# A nanobody at the loops, strand and helix of a FeoA protein

A glutamate on a surface loop offers a negative charge beside a largely hydrophobic patch, where a strand, a helix and another loop meet. This site belongs to the target, a FeoA family protein from Thermococcaceae, and the binder is a nanobody. All structures and binding changes described here come from computation, and none has been observed experimentally.

Target sequence: MERLREALPLSKAREGILRIVHIAQEDVRTLRKLVSMGIMPGRRVEVLHRFPSYVIRVGNTTVALGEEVAGKIYVAAAKGEEET

Starting nanobody: QVQLVESGGGSVQAGGSLRLSCAASGNSLSSRAVGWFRQAPGKEREGVAALFSALGSTYYADSVKGRFTVSLDNAKNTVYLQMNSLKPEDTALYYCAASRLWKYGNKLSPSQYDYWGQGTQVTVSA

The predicted pose of the binder on its target:
């Protein structure tokens, strides 16, 4: 049996540290903007706040995202890695 | 949904050139990874070249770097593989592929791709 994937949209994720699994965004301009902010599959992301907008931290960058964009970024728990 | 149709295959002598085309119908290729793969008899399908136009990224297998170039024509929704300095080792059935989602991982891996064409044969004679 293939490993079950427990990814959910960022817009439904709780506050905390997660990892971006995949991105379902199909708008080229939006994709390029996400990349410029360091938002891409495989990156760790910290969800700081979910109201009134989704505020996340990726590396040293803090970004506020709207509902539609956050709904297309899929995340899962950041498993098995500890950082100093 | 994306449907992919390859063309441009054929026979050529070593040192020659061919350009493969992959016309897509349905959703645009500009927002997704697009790759070229090949499979020779008795071998595993291997990634040759890939492009993710929205990200400005291209990827090449070491065996084809400097000889092959992947490109996208957004207006025609068509990806190309320009193959120069062809060798007999390049003989294979060539496939075009496109991703549904932007996933982490090697863009030359077949697991990155969800839509596949039926392939076009390239034969390079010594």
């Amino acid at each position: 049996m293939e490993r079950l994937r427990e990814a959910l949209p960022l817009s439904k994720a709780r506050e905390g540290i997660l990892r971006i699994v995949h991105i379902a965004q199909e708008d080229v301009r939006t994709l390029r903007k996400l990349v410029s902010m360091g938002i891409m599959p495989g990156r760790r992301v910290e969800v700081l706040h979910r109201f009134p907008s989704y505020v996340i931290r990726v590396g040293n960058t803090t970004v506020a995202l709207g509902e539609e964009v956050a709904g297309k970024i899929y995340v899962a728990a950041a498993k098995g890695e500890e950082e100093t | 949904q994306v449907q992919l149709v390859e063309s441009g295959g054929g026979s050529v002598q070593a040192g020659g050139s061919l350009r493969l085309s992959c016309a897509a119908s349905g959703n645009s290729l500009s927002s997704r990874a697009v790759g070229w793969f090949r499979q020779a008899p008795g071998k595993e399908r291997e990634g040759v070249a890939a492009l993710f136009s929205a990200l400005g990224s291209t990827y090449y297998a070491d065996s084809v770097k400097g000889r092959f170039t992947v490109s996208l024509d957004n207006a025609k929704n068509t990806v190309y593989l320009q193959m120069n300095s062809l060798k007999p080792e390049d003989t294979a059935l060539y496939y075009c592929a496109a991703s549904r989602l932007w996933k982490y991982g090697n863009k030359l891996s077949p697991s990155q791709y969800d839509y596949w064409g039926q392939g076009t044969q390239v034969t390079v004679s010594a």

Residues are numbered sequentially along each chain, without an antibody numbering scheme. Each mutant is built on the best design so far and compared with it.

## The glutamate loop and the strand

Ser31Thr, in the binder's CDR1, is computed to be unfavorable. Serine lies against the target's Glu26 and hydrogen-bonds to its backbone. Threonine also bonds to Glu26 and, with its extra methyl group, reaches the target's Val28 and Leu31. These added contacts do not explain the setback, and serine stays.

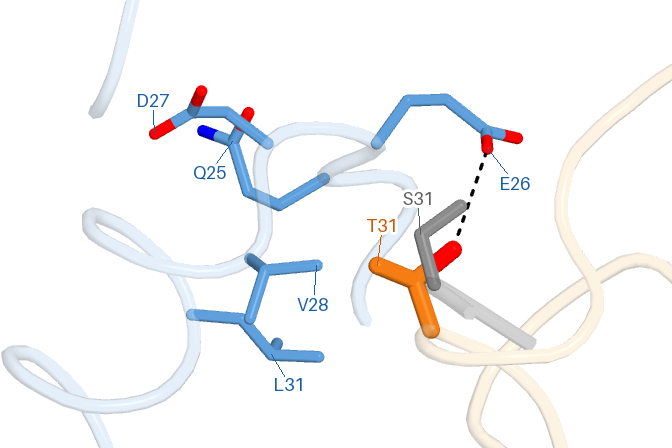
Ser31Thr near the target's Glu26, Val28 and Leu31, with the old side chain gray, the new one orange and target residues blue. In every panel, a dashed line is a polar contact in that particular model; the text goes by what most predictions agree on, which may be fewer bonds.

With Leu101Phe and Lys103Val in CDR3, the nanobody is far less likely to bind, by the model. Leu101 rests against the target's His22 and Ala24, while Lys103 only grazes Val21, His22 and Pro41. The mutant cannot be placed reliably, so neither replacement can be singled out.

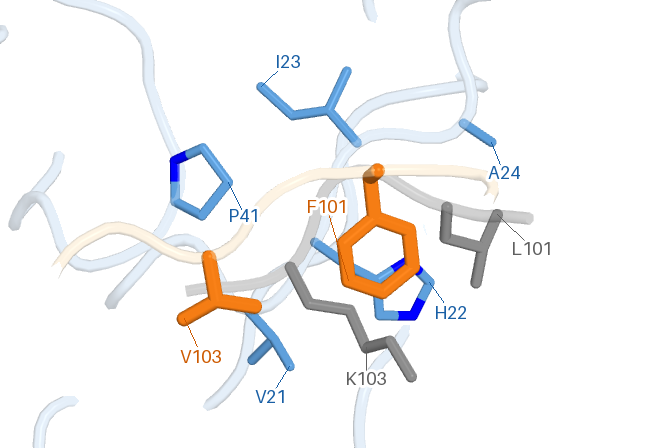
Leu101Phe and Lys103Val, laid onto the earlier pose, near the target's Val21, His22, Ala24 and Pro41.

Leu101Tyr comes out ahead in the prediction. Tyrosine meets the same target residues as leucine, His22 and Ala24, but its flat ring may fit better against the histidine, and its hydroxyl can tolerate water. Tyr101 is carried forward.

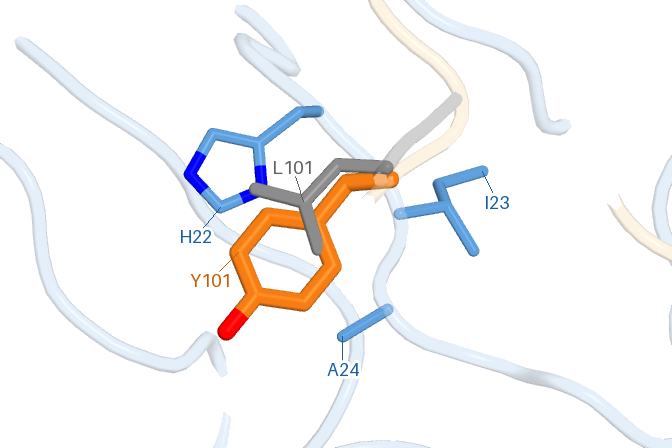
Leu101Tyr beside the target's His22, Ile23 and Ala24.

Lys103Ile with Tyr104Ile is expected to reduce affinity sharply. The binder's Tyr104 covers the target's Pro41 and Gly42, a shallow surface well suited to a ring. With two branched side chains replacing that ring and the flexible lysine, no dependable binding mode emerges.

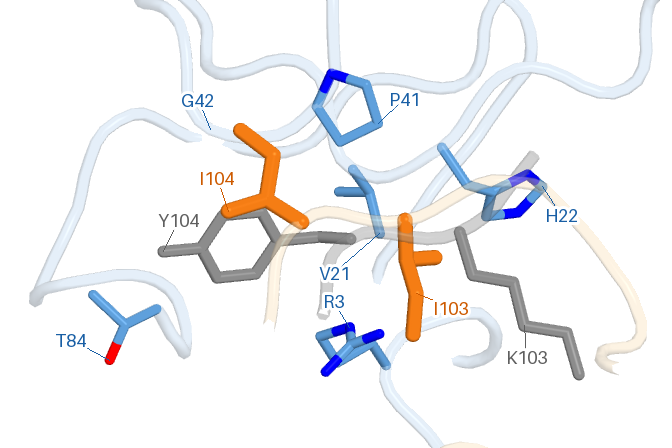
Lys103Ile and Tyr104Ile near the target's Val21, His22, Pro41 and Gly42.

## CDR1 and the glutamate

The CDR1 pair Ser30Pro and Ser31Asn falls far behind in the prediction. Originally, the binder's Ser30 brushes the target's Val28 and Ser31 bonds to Glu26; the mutant's position is uncertain. Proline could constrain the loop, or asparagine could fit poorly.

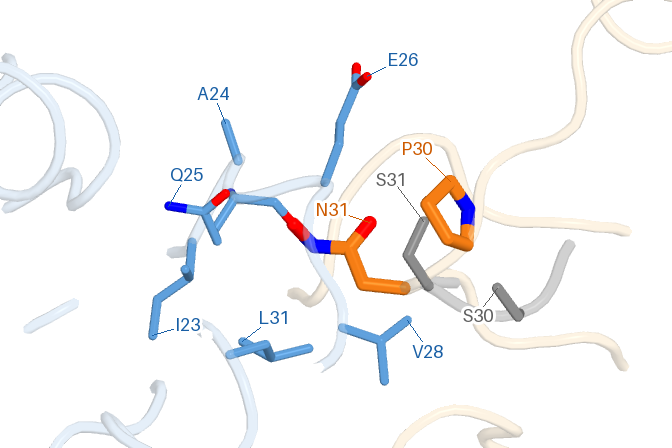
Ser30Pro and Ser31Asn near the target's Glu26, Val28 and Leu31.

Ser31Lys alone is computed to be strongly unfavorable. A positive charge might seem a natural partner for the target's Glu26, but the binder's Arg32 already forms that salt bridge. The model finds no convincing complex, perhaps because lysine is too long for the place serine occupies.

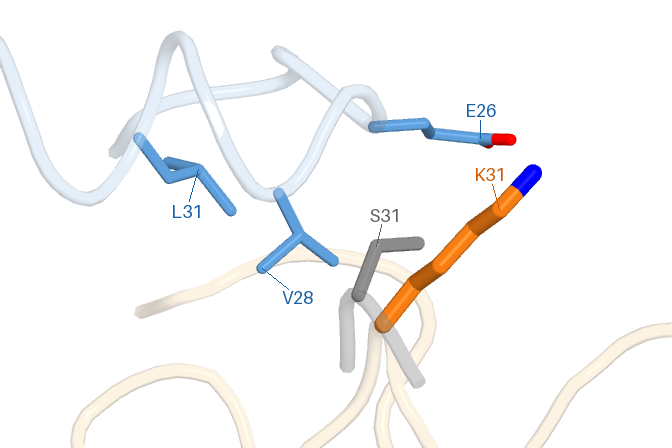
Ser31Lys beside the target's Glu26, Val28 and Leu31.

Ser31Thr combined with Ala33Pro is expected to enhance affinity. Thr31 hydrogen-bonds to the target's Glu26 and adds contact with its Leu31, while binder position 33 makes no lasting contact before or after. Since threonine alone did worse, proline may help by shaping CDR1, although that earlier mutant also lacked Tyr101. Both replacements are kept.

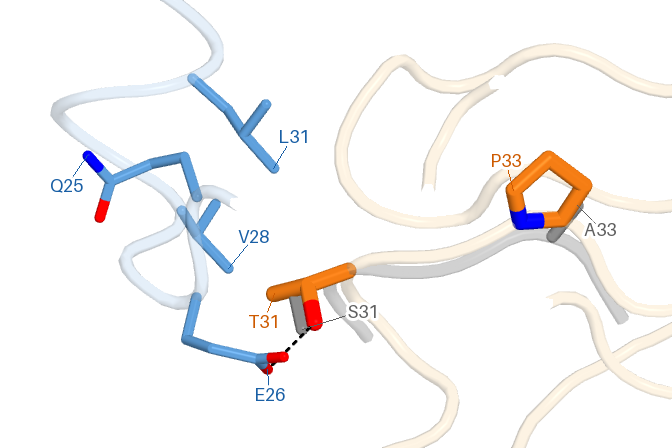
Ser31Thr and Ala33Pro with the target's Glu26, Val28 and Leu31.

Arg32Ile and Tyr101Phe make the binder much less likely to bind, by the model. Isoleucine gives up the salt bridge to the target's Glu26 and finds no steady partner, whereas Phe101 retains His22 and Ala24. Elsewhere, the binder's Phe52 loses the target's Leu31. The missing charge pair is a plausible cause, but it is not separated from the missing hydroxyl.

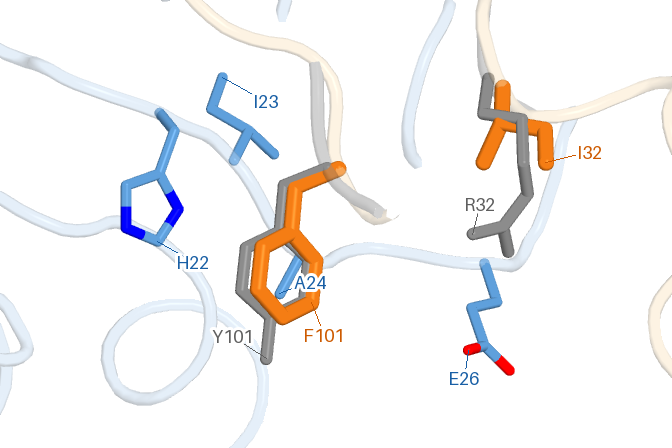
Arg32Ile and Tyr101Phe with the target's His22, Ala24 and Glu26.

## The helix and the hydrophobic patch

Ala54Ser in CDR2, together with Lys103Val, is computed to be highly unfavorable. The binder's Ala54 touches Val28 on the target helix and makes a backbone hydrogen bond to the target's Arg32. The mutant has no trustworthy placement. A hydroxyl may suit the valine poorly, but the light contacts of Lys103 are also at stake.

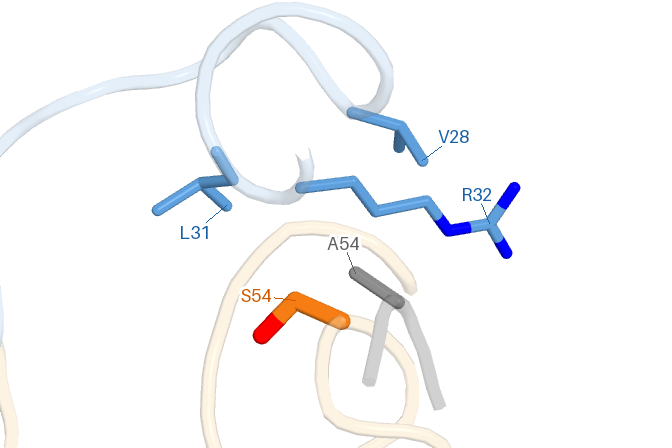
Ala54Ser, laid onto the earlier pose, near the target's Val28, Leu31 and Arg32.

Trp102Tyr, in CDR3, is expected to reduce affinity. Tryptophan pairs its backbone with the target's Ile23 and spans Ile23, Leu31, Val35, Met40 and Pro41. Tyrosine preserves the backbone bond but loses Leu31 and Val35, suggesting that a single ring is too small to reach the helix.

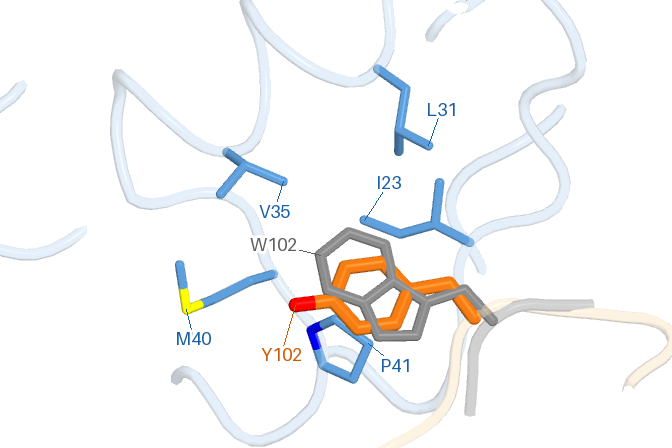
Trp102Tyr among the target's Ile23, Leu31, Val35, Met40 and Pro41.

Phe52Tyr with Tyr104Met comes out behind in the prediction. In CDR2, the more polar Tyr52 keeps only a faint contact with the target's Leu31. Met104 retains Pro41 and Gly42, reaches Arg19 and pairs its backbone with Val21. The loosened helix contact or the lost ring at 104 may outweigh these gains.

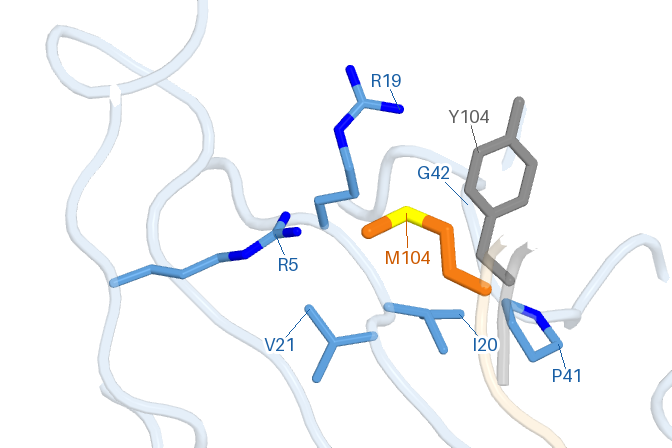
Tyr104Met near the target's Arg19, Val21, Pro41 and Gly42.

For Ser30Trp with Leu55Ala, the model expects a large drop in affinity. Trp30 gains contact with the target's Val28 and Arg32, but shortening Leu55 in CDR2 gives up that arginine and nearly all contact with Val35. Binder residues Phe52 and Ala54 also lose their hold on the helix. CDR2 appears to be dislodged, and new CDR3 contacts with His22 and Val21 do not compensate.

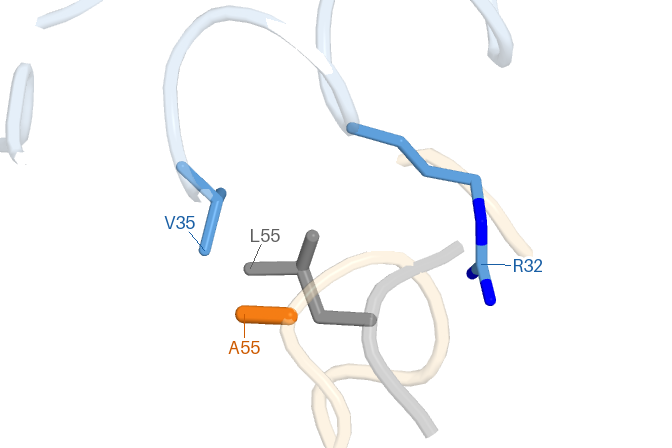
Leu55Ala beside the target's Arg32 and Val35.

## CDR2 and the rim of the site

Thr31Ile and Phe52His leave the nanobody well behind in the prediction, by a wide margin. Isoleucine still touches the target's Glu26 but has no hydroxyl to bond with it. Both replaced positions largely or wholly lose the target's Leu31, for which polar histidine is probably a poor partner. The binder's Tyr104 gains a backbone bond to Val21, without rescuing the mutant.

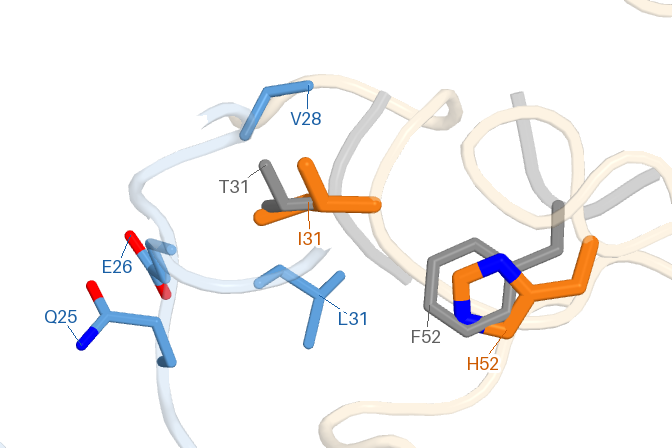
Thr31Ile and Phe52His near the target's Glu26, Val28 and Leu31.

Leu55Phe is less likely to bind, by the model. The ring keeps leucine's contacts with the target's Arg32 and Val35 and adds Leu31. The contacts alone do not account for this outcome; leucine's shape may simply fit the helix better.

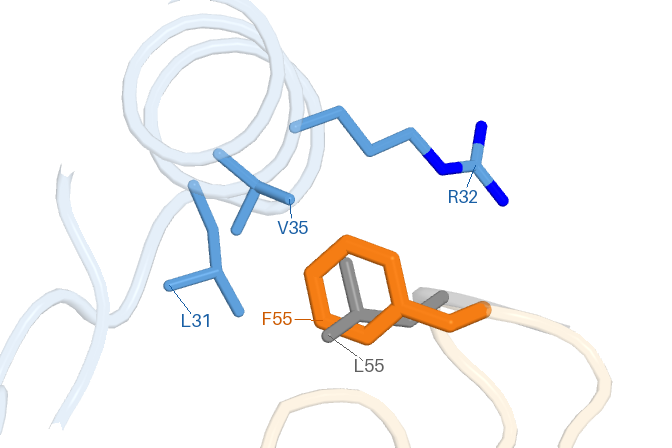
Leu55Phe against the target's Leu31, Arg32 and Val35.

Ala54Ser with Lys103Trp is computed to be very unfavorable. Alanine's contacts with the target's Val28 and Arg32 can no longer be traced, because the complex is too uncertain. Both mutants containing Ser54 also replace Lys103, so their effects remain entangled.

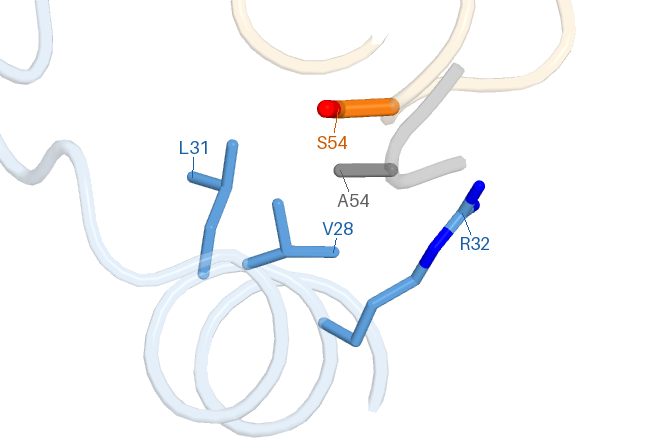
Ala54Ser near the target's Val28, Leu31 and Arg32.

Thr31Ser with Tyr104Trp is more likely to bind, by the model. The restored serine touches the target's Glu26, without threonine's hydrogen bond or its contact with the target's Leu31. Trp104 keeps Pro41 and Gly42, extends over Leu4, Arg19 and Val21, and pairs its backbone with Val21, while the binder's Lys103 settles against His22. The broader ring is a plausible source of the gain, though it is not tested alone. Both replacements are kept.

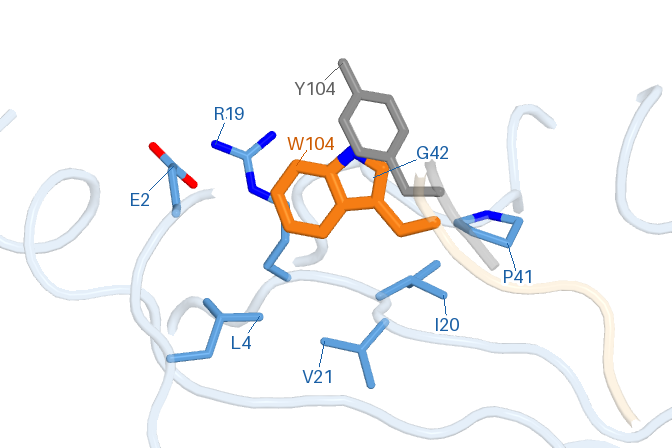
Tyr104Trp among the target's Leu4, Arg19, Val21, Pro41 and Gly42.

## What the site asks of a binder

This last mutant is the best design overall. It differs from the start by Ala33Pro, Leu101Tyr and Tyr104Trp, has a confidently modelled interface, and comes out far ahead of the starting nanobody in the prediction.

Final nanobody: QVQLVESGGGSVQAGGSLRLSCAASGNSLSSRPVGWFRQAPGKEREGVAALFSALGSTYYADSVKGRFTVSLDNAKNTVYLQMNSLKPEDTALYYCAASRYWKWGNKLSPSQYDYWGQGTQVTVSA

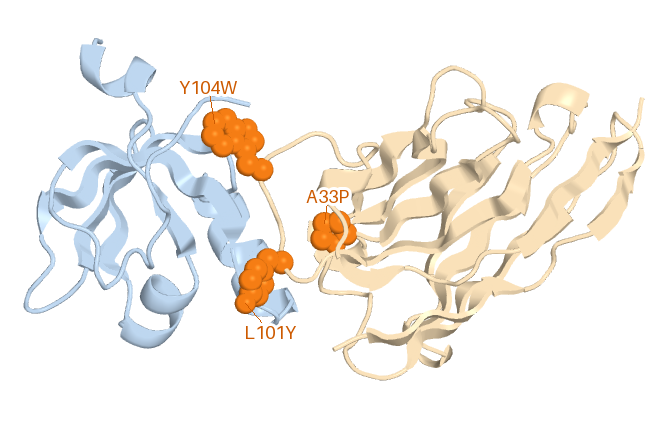
The final complex, with the target pale blue, the binder pale orange and the side chains that differ from the start as orange spheres.

The predictions favor an aromatic CDR3: tyrosine at 101 against the target's His22 and Ala24, tryptophan at 102 between strand and helix, and tryptophan at 104 across Val21, Pro41 and Gly42. Backbone bonds to Ile23 and Val21 accompany these rings, although the Val21 bond also occurs in poorer designs. Lys103 is best retained, since every mutant lacking it, always with a second replacement, loses a reliable pose.

In CDR1, the model favors arginine at 32 opposite the target's Glu26, a small hydroxyl-bearing residue at 31 and, tentatively, proline at 33. Along the target helix, it favors the nonpolar CDR2 set of Phe52, Ala54 and Leu55.

The changes to avoid, as predicted, are lysine at binder position 31, a smaller ring at 102 and phenylalanine at 55. Evidence from paired replacements also warns against removing the binder's Arg32, altering Ser30, shortening Leu55 or adding polarity at 52 and 54. Extra contacts alone do not ensure a better prediction.